# Designing a nanobody against a Breznakia PTS IIA component

The target is the PTS system cellobiose-specific IIA component from Breznakia.

Target sequence: MSKYEMEAFQIILHSGNARSSAYEAIASARNDDLGIANTKIEEARNEIVLAQKEHAKLLQRSTVENMEIDLLMMHAEDHVASSQVAVDLIQEMIRMYERFGDQHG

Starting nanobody, numbered sequentially along its chain: EVQLVESGGGLVQPGGSLRLSCVGSGRFDDVLAVGWYRQAPGQEPEFLARIFSDGFINYADSVKGRFTISRDLAKSTVYLQMDYLKPEDTAVYYCNAFEARRQEQAWGQGTQVTVSS

Computed backbone of the complex, before any changes:
């Protein structure tokens, strides 16, 4: 497996982990476990950072090696982009649950 | 860990077809992608086709249109349907899985495909 393939697989892996953690976060928030929800969304953001780091390596390699775009690269790009949007939207949904549960005492 | 076992290889005439099977066991639910590679004597290994756990598929240009990858999730099996076989397709065919948690590859033992008249 080439370094390019490994970088693409790592992007896909970390993007998937981010989505999984984000879905766990919103499920926790729905059950009034906002502490767990905030922990899980932070884990999701850490996975996005890892995916973005691998994405940067892939972009640098493609520039230096003048690589053509292929379906594997496009698939990896789809994963990081869609996961970033999903995490951002779920974060906002968690904030909505916090507002509903945030009673002025 | 994941274990992979290939089968379905053999001798076939030019223009014929074969279907290879890759049966996975162990932590097969942890696999991000399953792919097929081949290696002829004295040649570098060649990527052929890959299917991701989400169903995305990519093919090498050299086999696009002749080879089809598919899967049966209930049987933990990935298939490579090879049509219009040529003598150039003669090689040992390997199944490969990328394990998500270990971030490592698992390989099968290989199955021989021989295309000759």
């Amino acid at each position: 497996m080439s370094k390019y393939e490994m970088e693409a697989f790592q992007i896909i892996l970390h993007s998937g982990n981010a989505r999984s953690s984000a879905y766990e976060a919103i499920a926790s928030a729905r059950n009034d476990d906002l502490g767990i929800a905030n922990t899980k969304i932070e884990e999701a953001r850490n996975e996005i950072v890892l995916a973005q780091k691998e994405h940067a390596k892939l972009l640098q390699r493609s520039t230096v090696e003048n690589m053509e775009i292929d379906l594997l690269m496009m698939h990896a790009e789809d994963h990081v982009a869609s996961s970033q949007v999903a995490v951002d939207l779920i974060q906002e949904m968690i904030r909505m649950y916090e507002r509903f549960g945030d009673q002025h005492g | 860990e994941v274990q992979l076992v290939e089968s379905g290889g053999g001798l076939v005439q030019p223009g014929g077809s074969l279907r290879l099977s890759c049966v996975g066991s162990g932590r097969f639910d942890d696999v991000l992608a399953v792919g097929w590679y081949r290696q002829a004597p004295g040649q570098e290994p060649e990527f052929l086709a890959r299917i991701f756990s989400d169903g995305f598929i990519n093919y090498a240009d050299s086999v696009k249109g002749r080879f089809t990858i598919s899967r049966d999730l209930a049987k933990s099996t990935v298939y490579l349907q090879m049509d219009y076989l040529k003598p150039e397709d003669t090689a040992v065919y390997y199944c490969n899985a990328f394990e998500a948690r270990r971030q490592e590859q698992a390989w099968g033992q290989g199955t021989q495909v021989t295309v000759s008249s």

All structures and binding outcomes here are computed predictions, not measurements.

## Step 1

Problem: The binder's F56, in CDR2, rests against target L71 and H75, while its F98, in CDR3, meets target M6 and F9. What does F56L/F98L do?

Solution: It is predicted to impair binding severely, and no reliable complex emerges. Leucine is still hydrophobic, so one or both sites may need a broad aromatic ring. The starting design remains the parent sequence.

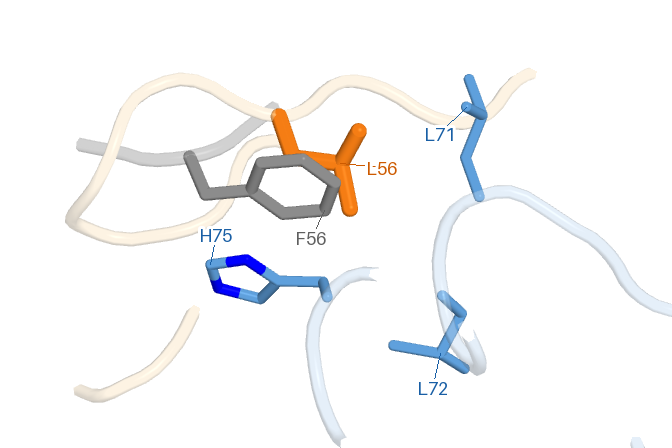
F56L beside target L71, L72 and H75, with the old side chain gray, the new one orange and target residues blue. These views use one predicted model apiece and draw its polar contacts as dashes; a bond that most other predictions lack is treated as absent in the text.

## Step 2

Problem: In CDR2, F56 contacts target L71 and H75, and N58 grazes target L71 and L72. How does F56W/N58D fare?

Solution: Binding is predicted to improve. W56 adds target L72 to its contacts, and the larger ring may offset the loss of binder D54's hydrogen bonds to target H75 and H79. D58 stays peripheral, though it could also contribute. Both edits enter the parent sequence.

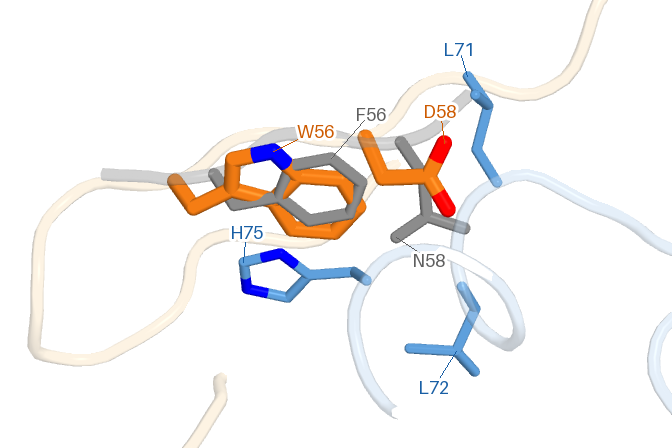
F56W/N58D with target L71, L72 and H75.

## Step 3

Problem: F52, in CDR2, lies against target F9, I12 and L72, and binder F98 against target M6 and F9. What follows from F52Y/F98E?

Solution: The pair is predicted to impair binding greatly and is dropped. The model cannot place the binder with confidence, perhaps because glutamate brings a charge to a nonpolar patch.

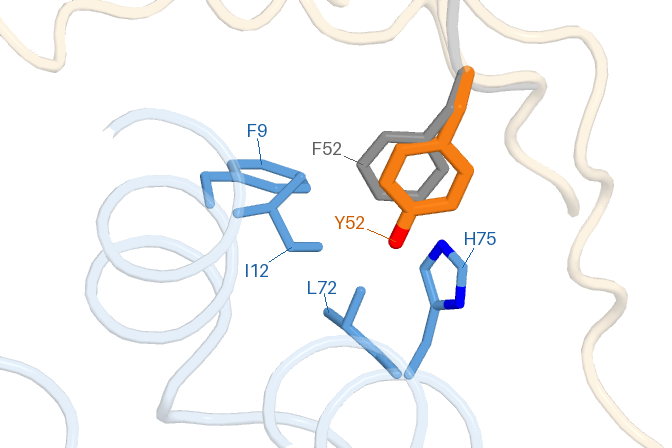
F52Y overlaid on the parent's pose, with target F9, I12, L72 and H75.

## Step 4

Problem: In CDR2, R50 forms a salt bridge with target E5 and touches target F9. Binder W56 covers target L71, L72 and H75, while binder D58 skims those leucines. What about R50F/W56S/D58M?

Solution: These edits are predicted to impair binding sharply and are discarded. No dependable pose remains, plausibly because a charge pair and a large packing surface vanish together.

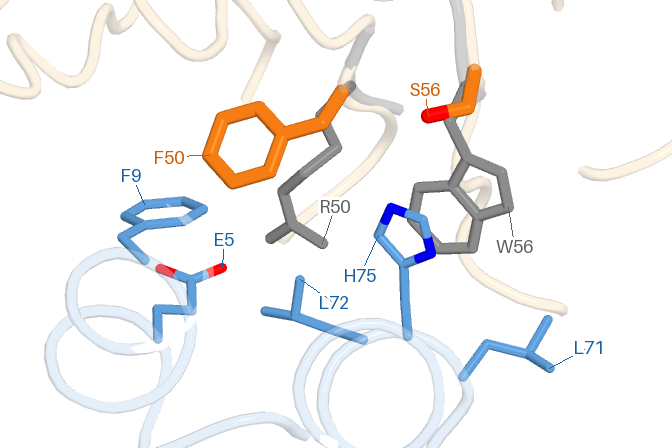
R50F/W56S overlaid on the parent's pose, with target E5, F9, L71, L72 and H75.

## Step 5

Problem: Binder W56 spans target L71, L72 and H75, and Q105, in CDR3, touches target M6. What is the effect of W56L/Q105F?

Solution: Predicted binding is heavily impaired, so the parent sequence stands. F105 reaches target M1, M6 and F9, but L56 keeps only target H75. The added CDR3 packing apparently cannot replace contact with the target's leucines.

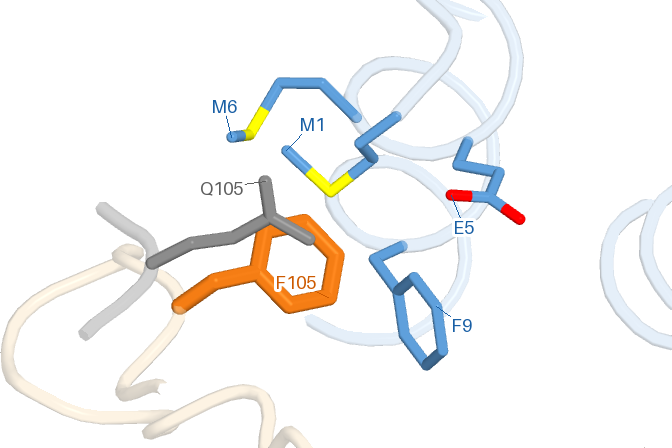
Q105F with target M1, E5, M6 and F9.

## Step 6

Problem: Binder R50 pairs with target E5 and leans on target F9, while binder D58 brushes target L71 and L72. How does R50Y/D58F compare?

Solution: It is predicted to impair binding strongly, gives no convincing complex and is set aside. Tyrosine cannot supply arginine's positive charge, a likely cost, though bulk at position 58 may also matter.

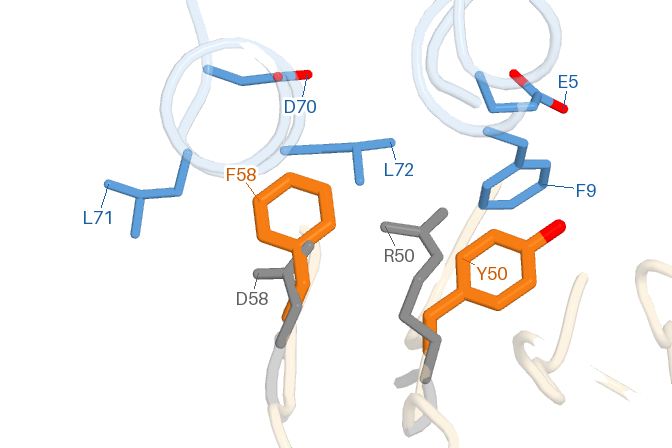
R50Y/D58F with target E5, F9, D70, L71 and L72.

## Step 7

Problem: L32, in CDR1, contacts target I12 and L13, and binder W56 covers target L71, L72 and H75. What happens with L32I/W56L?

Solution: The edits are predicted to impair binding greatly and are not kept. I32 shifts to target F9 and I12, while L56 again holds only target H75. The echo of step 5 suggests that leucine is too small here.

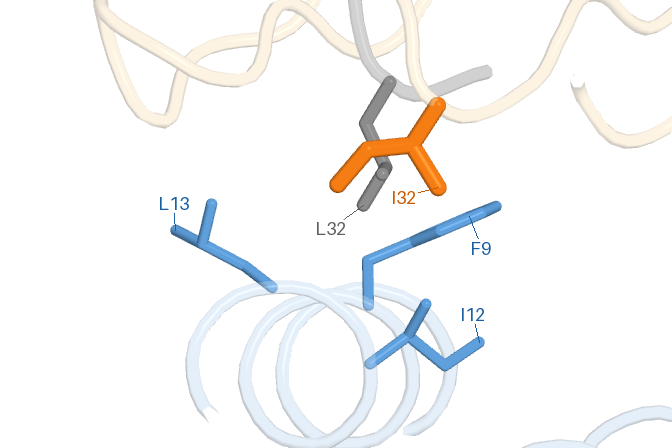
L32I with target F9, I12 and L13.

## Step 8

Problem: Binder D58 grazes target L71 and L72. In CDR3, F98 meets target M6 and F9, and Q103 meets target L13. What does D58I/F98L/Q103W do?

Solution: The trio is predicted to impair binding severely, leaves the pose uncertain and is dropped. As in step 1, losing the ring at position 98 is a plausible cause among several.

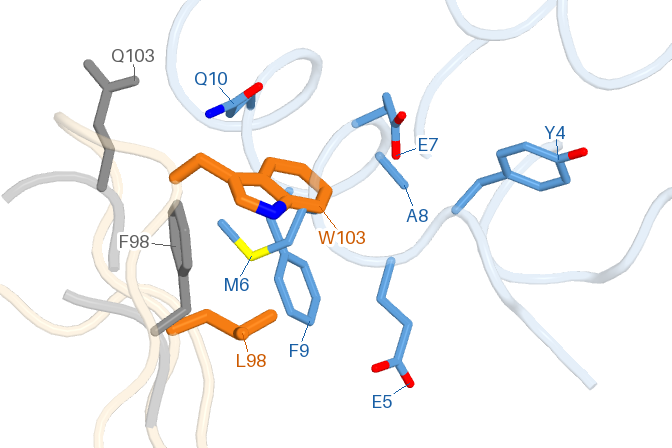
F98L/Q103W overlaid on the parent's pose, with target Y4 through Q10.

## Step 9

Problem: Binder F52 contacts target F9, I12 and L72. In CDR3, F98 touches target M6 and F9, and A100 just reaches target L13. How does F52Y/F98S/A100I fare?

Solution: A large impairment of binding is predicted, with no trustworthy pose, and the parent sequence stays. Small, polar serine probably cannot cover target M6 and F9, although the other edits may share the blame.

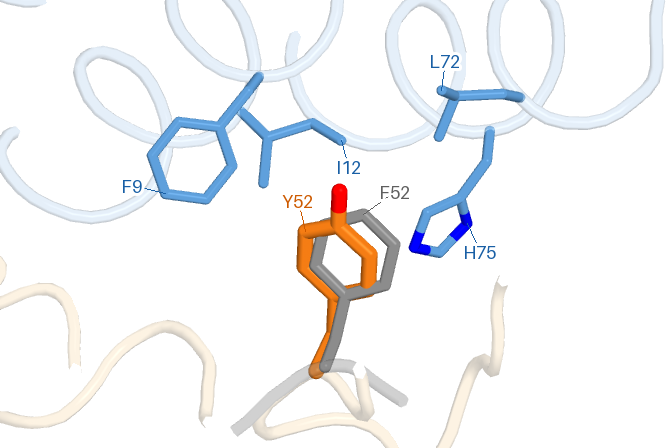
F52Y with target F9, I12, L72 and H75.

## Step 10

Problem: Binder F98 sits against target M6 and F9, and binder A100 lightly touches target L13. What comes of F98Y/A100G?

Solution: Predicted binding is essentially unchanged, and neither edit is kept. Y98 contacts target M1, M6 and F9, and both it and the G100 backbone hydrogen-bond to target Q10. Losses may cancel these gains: binder L32 leaves target I12, and binder Q103 leaves target L13.

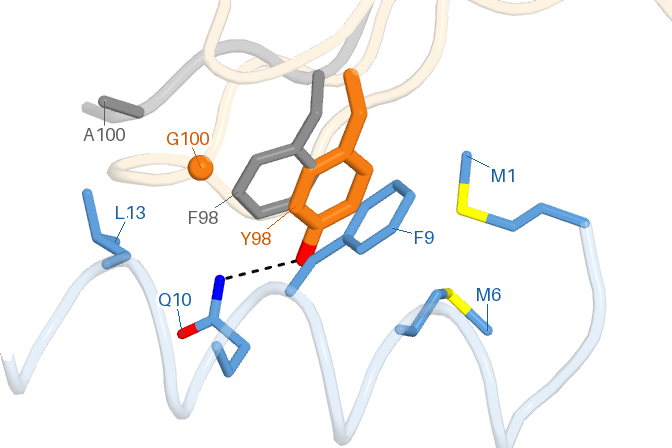
F98Y/A100G with target M1, M6, F9, Q10 and L13.

## Step 11

Problem: In CDR2, D54 has only glancing contact with target H79, as does D58 with target L71 and L72. Binder F98 covers target M6 and F9. What about D54Y/D58Y/F98R?

Solution: This set is predicted to impair binding sharply and is discarded. No reliable complex forms in the model. Charged arginine likely suits the nonpolar patch poorly, and the tyrosines may crowd CDR2.

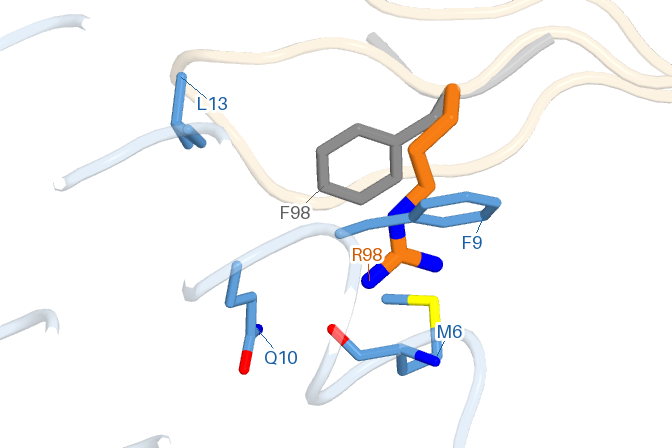
F98R overlaid on the parent's pose, with target M6, F9, Q10 and L13.

## Step 12

Problem: Binder F52 meets target F9, I12 and L72, binder W56 spans target L71, L72 and H75, and binder A100 skims target L13. What does F52L/W56F/A100R do?

Solution: It is predicted to improve binding and becomes the parent sequence. L52 makes only faint contacts, F56 retains tryptophan's partners, and R100 lies against target L13, presumably through its long hydrocarbon stem. Binder D54 regains hydrogen bonds to target H75 and H79. Smaller neighbours may let it settle closer, but no edit is tested alone.

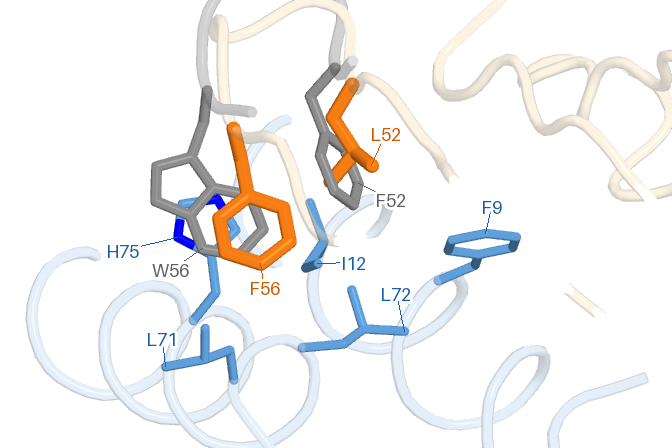
F52L/W56F with target F9, I12, L71, L72 and H75.

## Step 13

Problem: Binder D54 now hydrogen-bonds to target H75 and H79, and binder D58 brushes target L72. How does D54I/D58E compare?

Solution: The pair is predicted to impair binding heavily and is dropped. The binder's placement becomes uncertain, possibly because isoleucine's side chain cannot hydrogen-bond to the histidines.

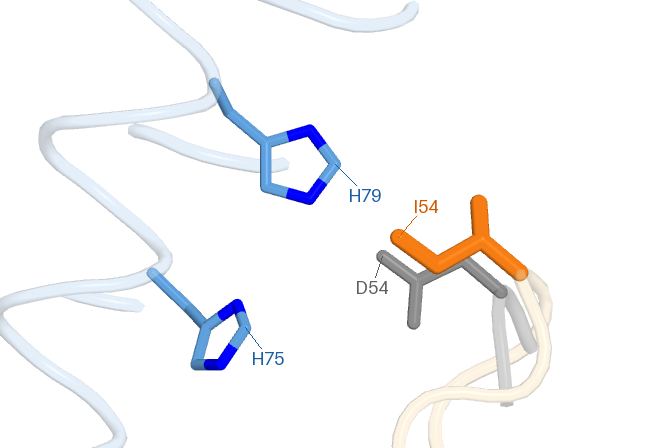
D54I with target H75 and H79.

## Step 14

Problem: A33, in CDR1, sits against target F9, and binder F56 covers target L71, L72 and H75. What follows from A33L/F56V?

Solution: Predicted binding is severely impaired, with no dependable pose, so the parent sequence holds. Leucine may crowd target F9, while valine probably lacks the ring's reach.

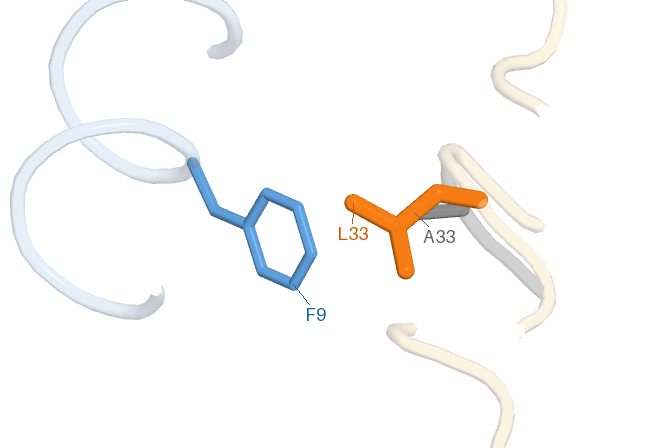
A33L overlaid on the parent's pose, with target F9.

## Step 15

Problem: Binder A33 touches target F9, and binder D54 bonds to target H75 and H79. What is the effect of A33S/D54G?

Solution: These edits are predicted to impair binding greatly, yield no convincing complex and are not kept. Glycine removes the histidines' partner and may loosen the loop, while serine's hydroxyl may be unwelcome beside target F9.

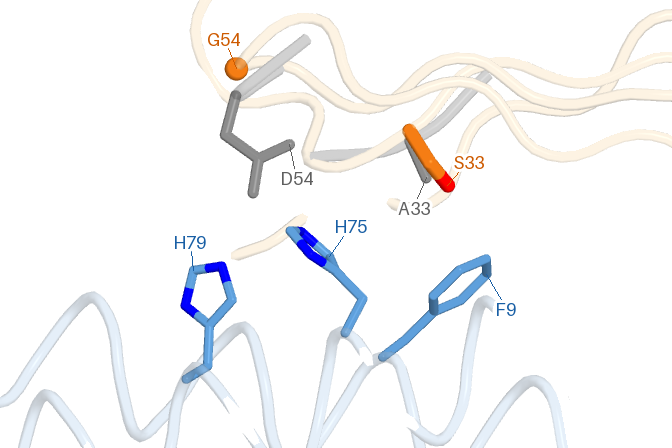
A33S/D54G overlaid on the parent's pose, with target F9, H75 and H79.

## Step 16

Problem: Binder A33 contacts target F9. Binder R50 touches target F9 and L72 and forms a salt bridge with target E5. What happens with A33Y/R50E?

Solution: The pair is predicted to impair binding strongly and is discarded. The binder adopts a different pose: Y33 meets target K53, and E50 forms salt bridges with target K53 and K57, close to the like-charged target E54. Repulsion from target E5 and crowding at target F9 may disfavor the original site.

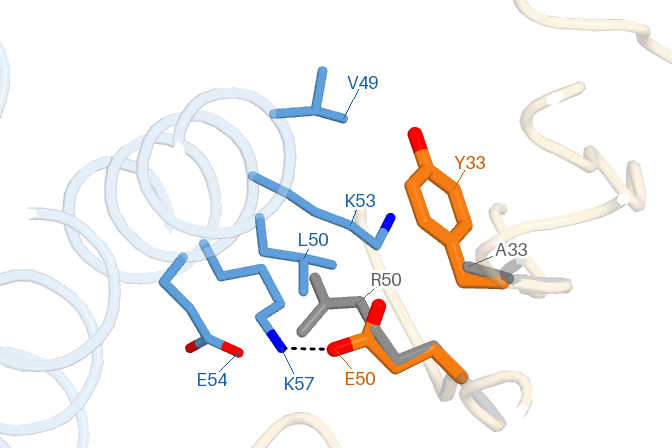
A33Y/R50E with target V49, L50, K53, E54 and K57, the parent overlaid on the variant's pose.

## Step 17

Problem: V34, in CDR1, has no consistent target contact, and binder F98 rests on target M6 and F9. How does V34L/F98Y fare?

Solution: Binding is predicted to improve, and both edits join the parent sequence. Y98 adds target M1, binder Q105 hydrogen-bonds to that residue's backbone, and the binder's framework Y37 reaches target E5. L34 still makes no steady contact. Since F98Y brought no gain alongside A100G, its context probably matters, and L34 may help indirectly in a way the contacts do not explain.

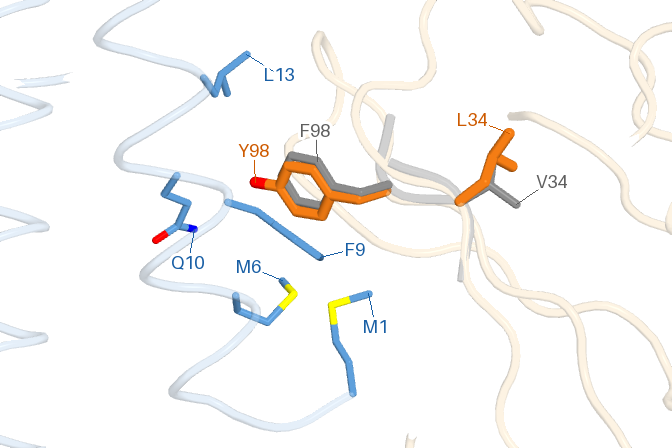
V34L/F98Y with target M1, M6, F9, Q10 and L13.

## Step 18

Problem: Binder F56 covers target L71, L72 and H75, and binder R100 lies along target L13. What does F56L/R100F do?

Solution: It is predicted to impair binding severely, leaves no reliable pose and is dropped. Every variant with leucine at position 56 fares poorly, which points to the missing ring, though R100F may contribute.

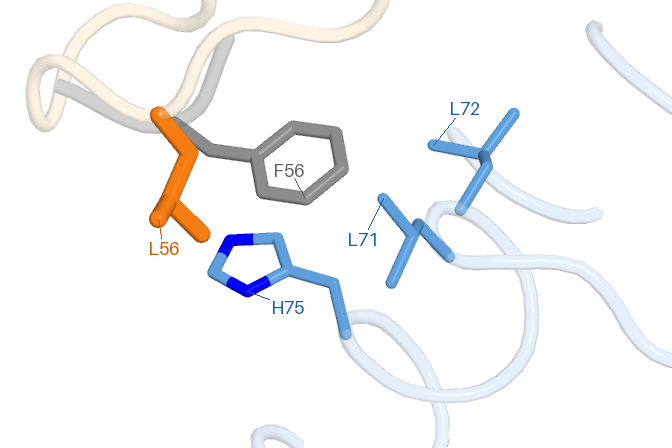
F56L overlaid on the parent's pose, with target L71, L72 and H75.

## What the target asks of a binder

The best design comes from step 17. It carries V34L/F52L/N58D/F98Y/A100R and is predicted to bind far better than the start, with a confidently modelled interface.

Final sequence: EVQLVESGGGLVQPGGSLRLSCVGSGRFDDVLALGWYRQAPGQEPEFLARILSDGFIDYADSVKGRFTISRDLAKSTVYLQMDYLKPEDTAVYYCNAYERRRQEQAWGQGTQVTVSS

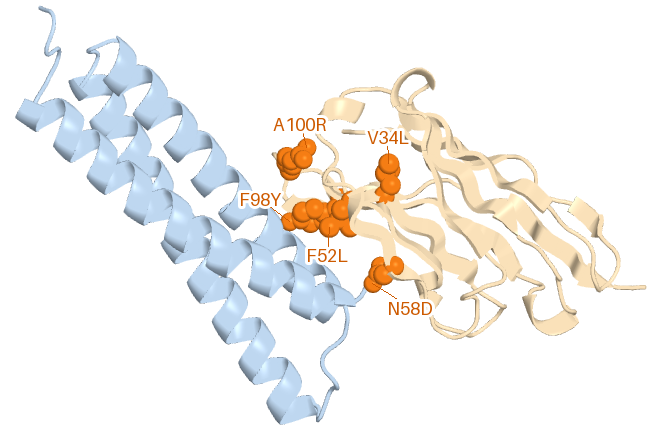
The final complex, with the target pale blue, the binder pale orange and side chains that differ from the start as orange spheres.

The predictions favor aromatic rings at two binder positions: phenylalanine or tryptophan at 56, against target L71, L72 and H75, and tyrosine or phenylalanine at 98, against target M6 and F9. They also favor binder R50 opposite target E5, and binder D54 within reach of target H75 and H79.

Around these, the binder's small A33 and hydrophobic L32 fit against target F9, with L32 extending to target I12 and L13. Binder R100 and Q103 also meet target L13, while binder Y37 and Q105 hydrogen-bond to target E5 and the M1 backbone, respectively. Binder position 52 can do without a ring.

The predictions disfavor nonaromatic residues at binder positions 56 and 98, replacements for A33, R50 or D54, and larger side chains at 58. Because the edits always come in combination, each of these preferences is an inference from recurring patterns.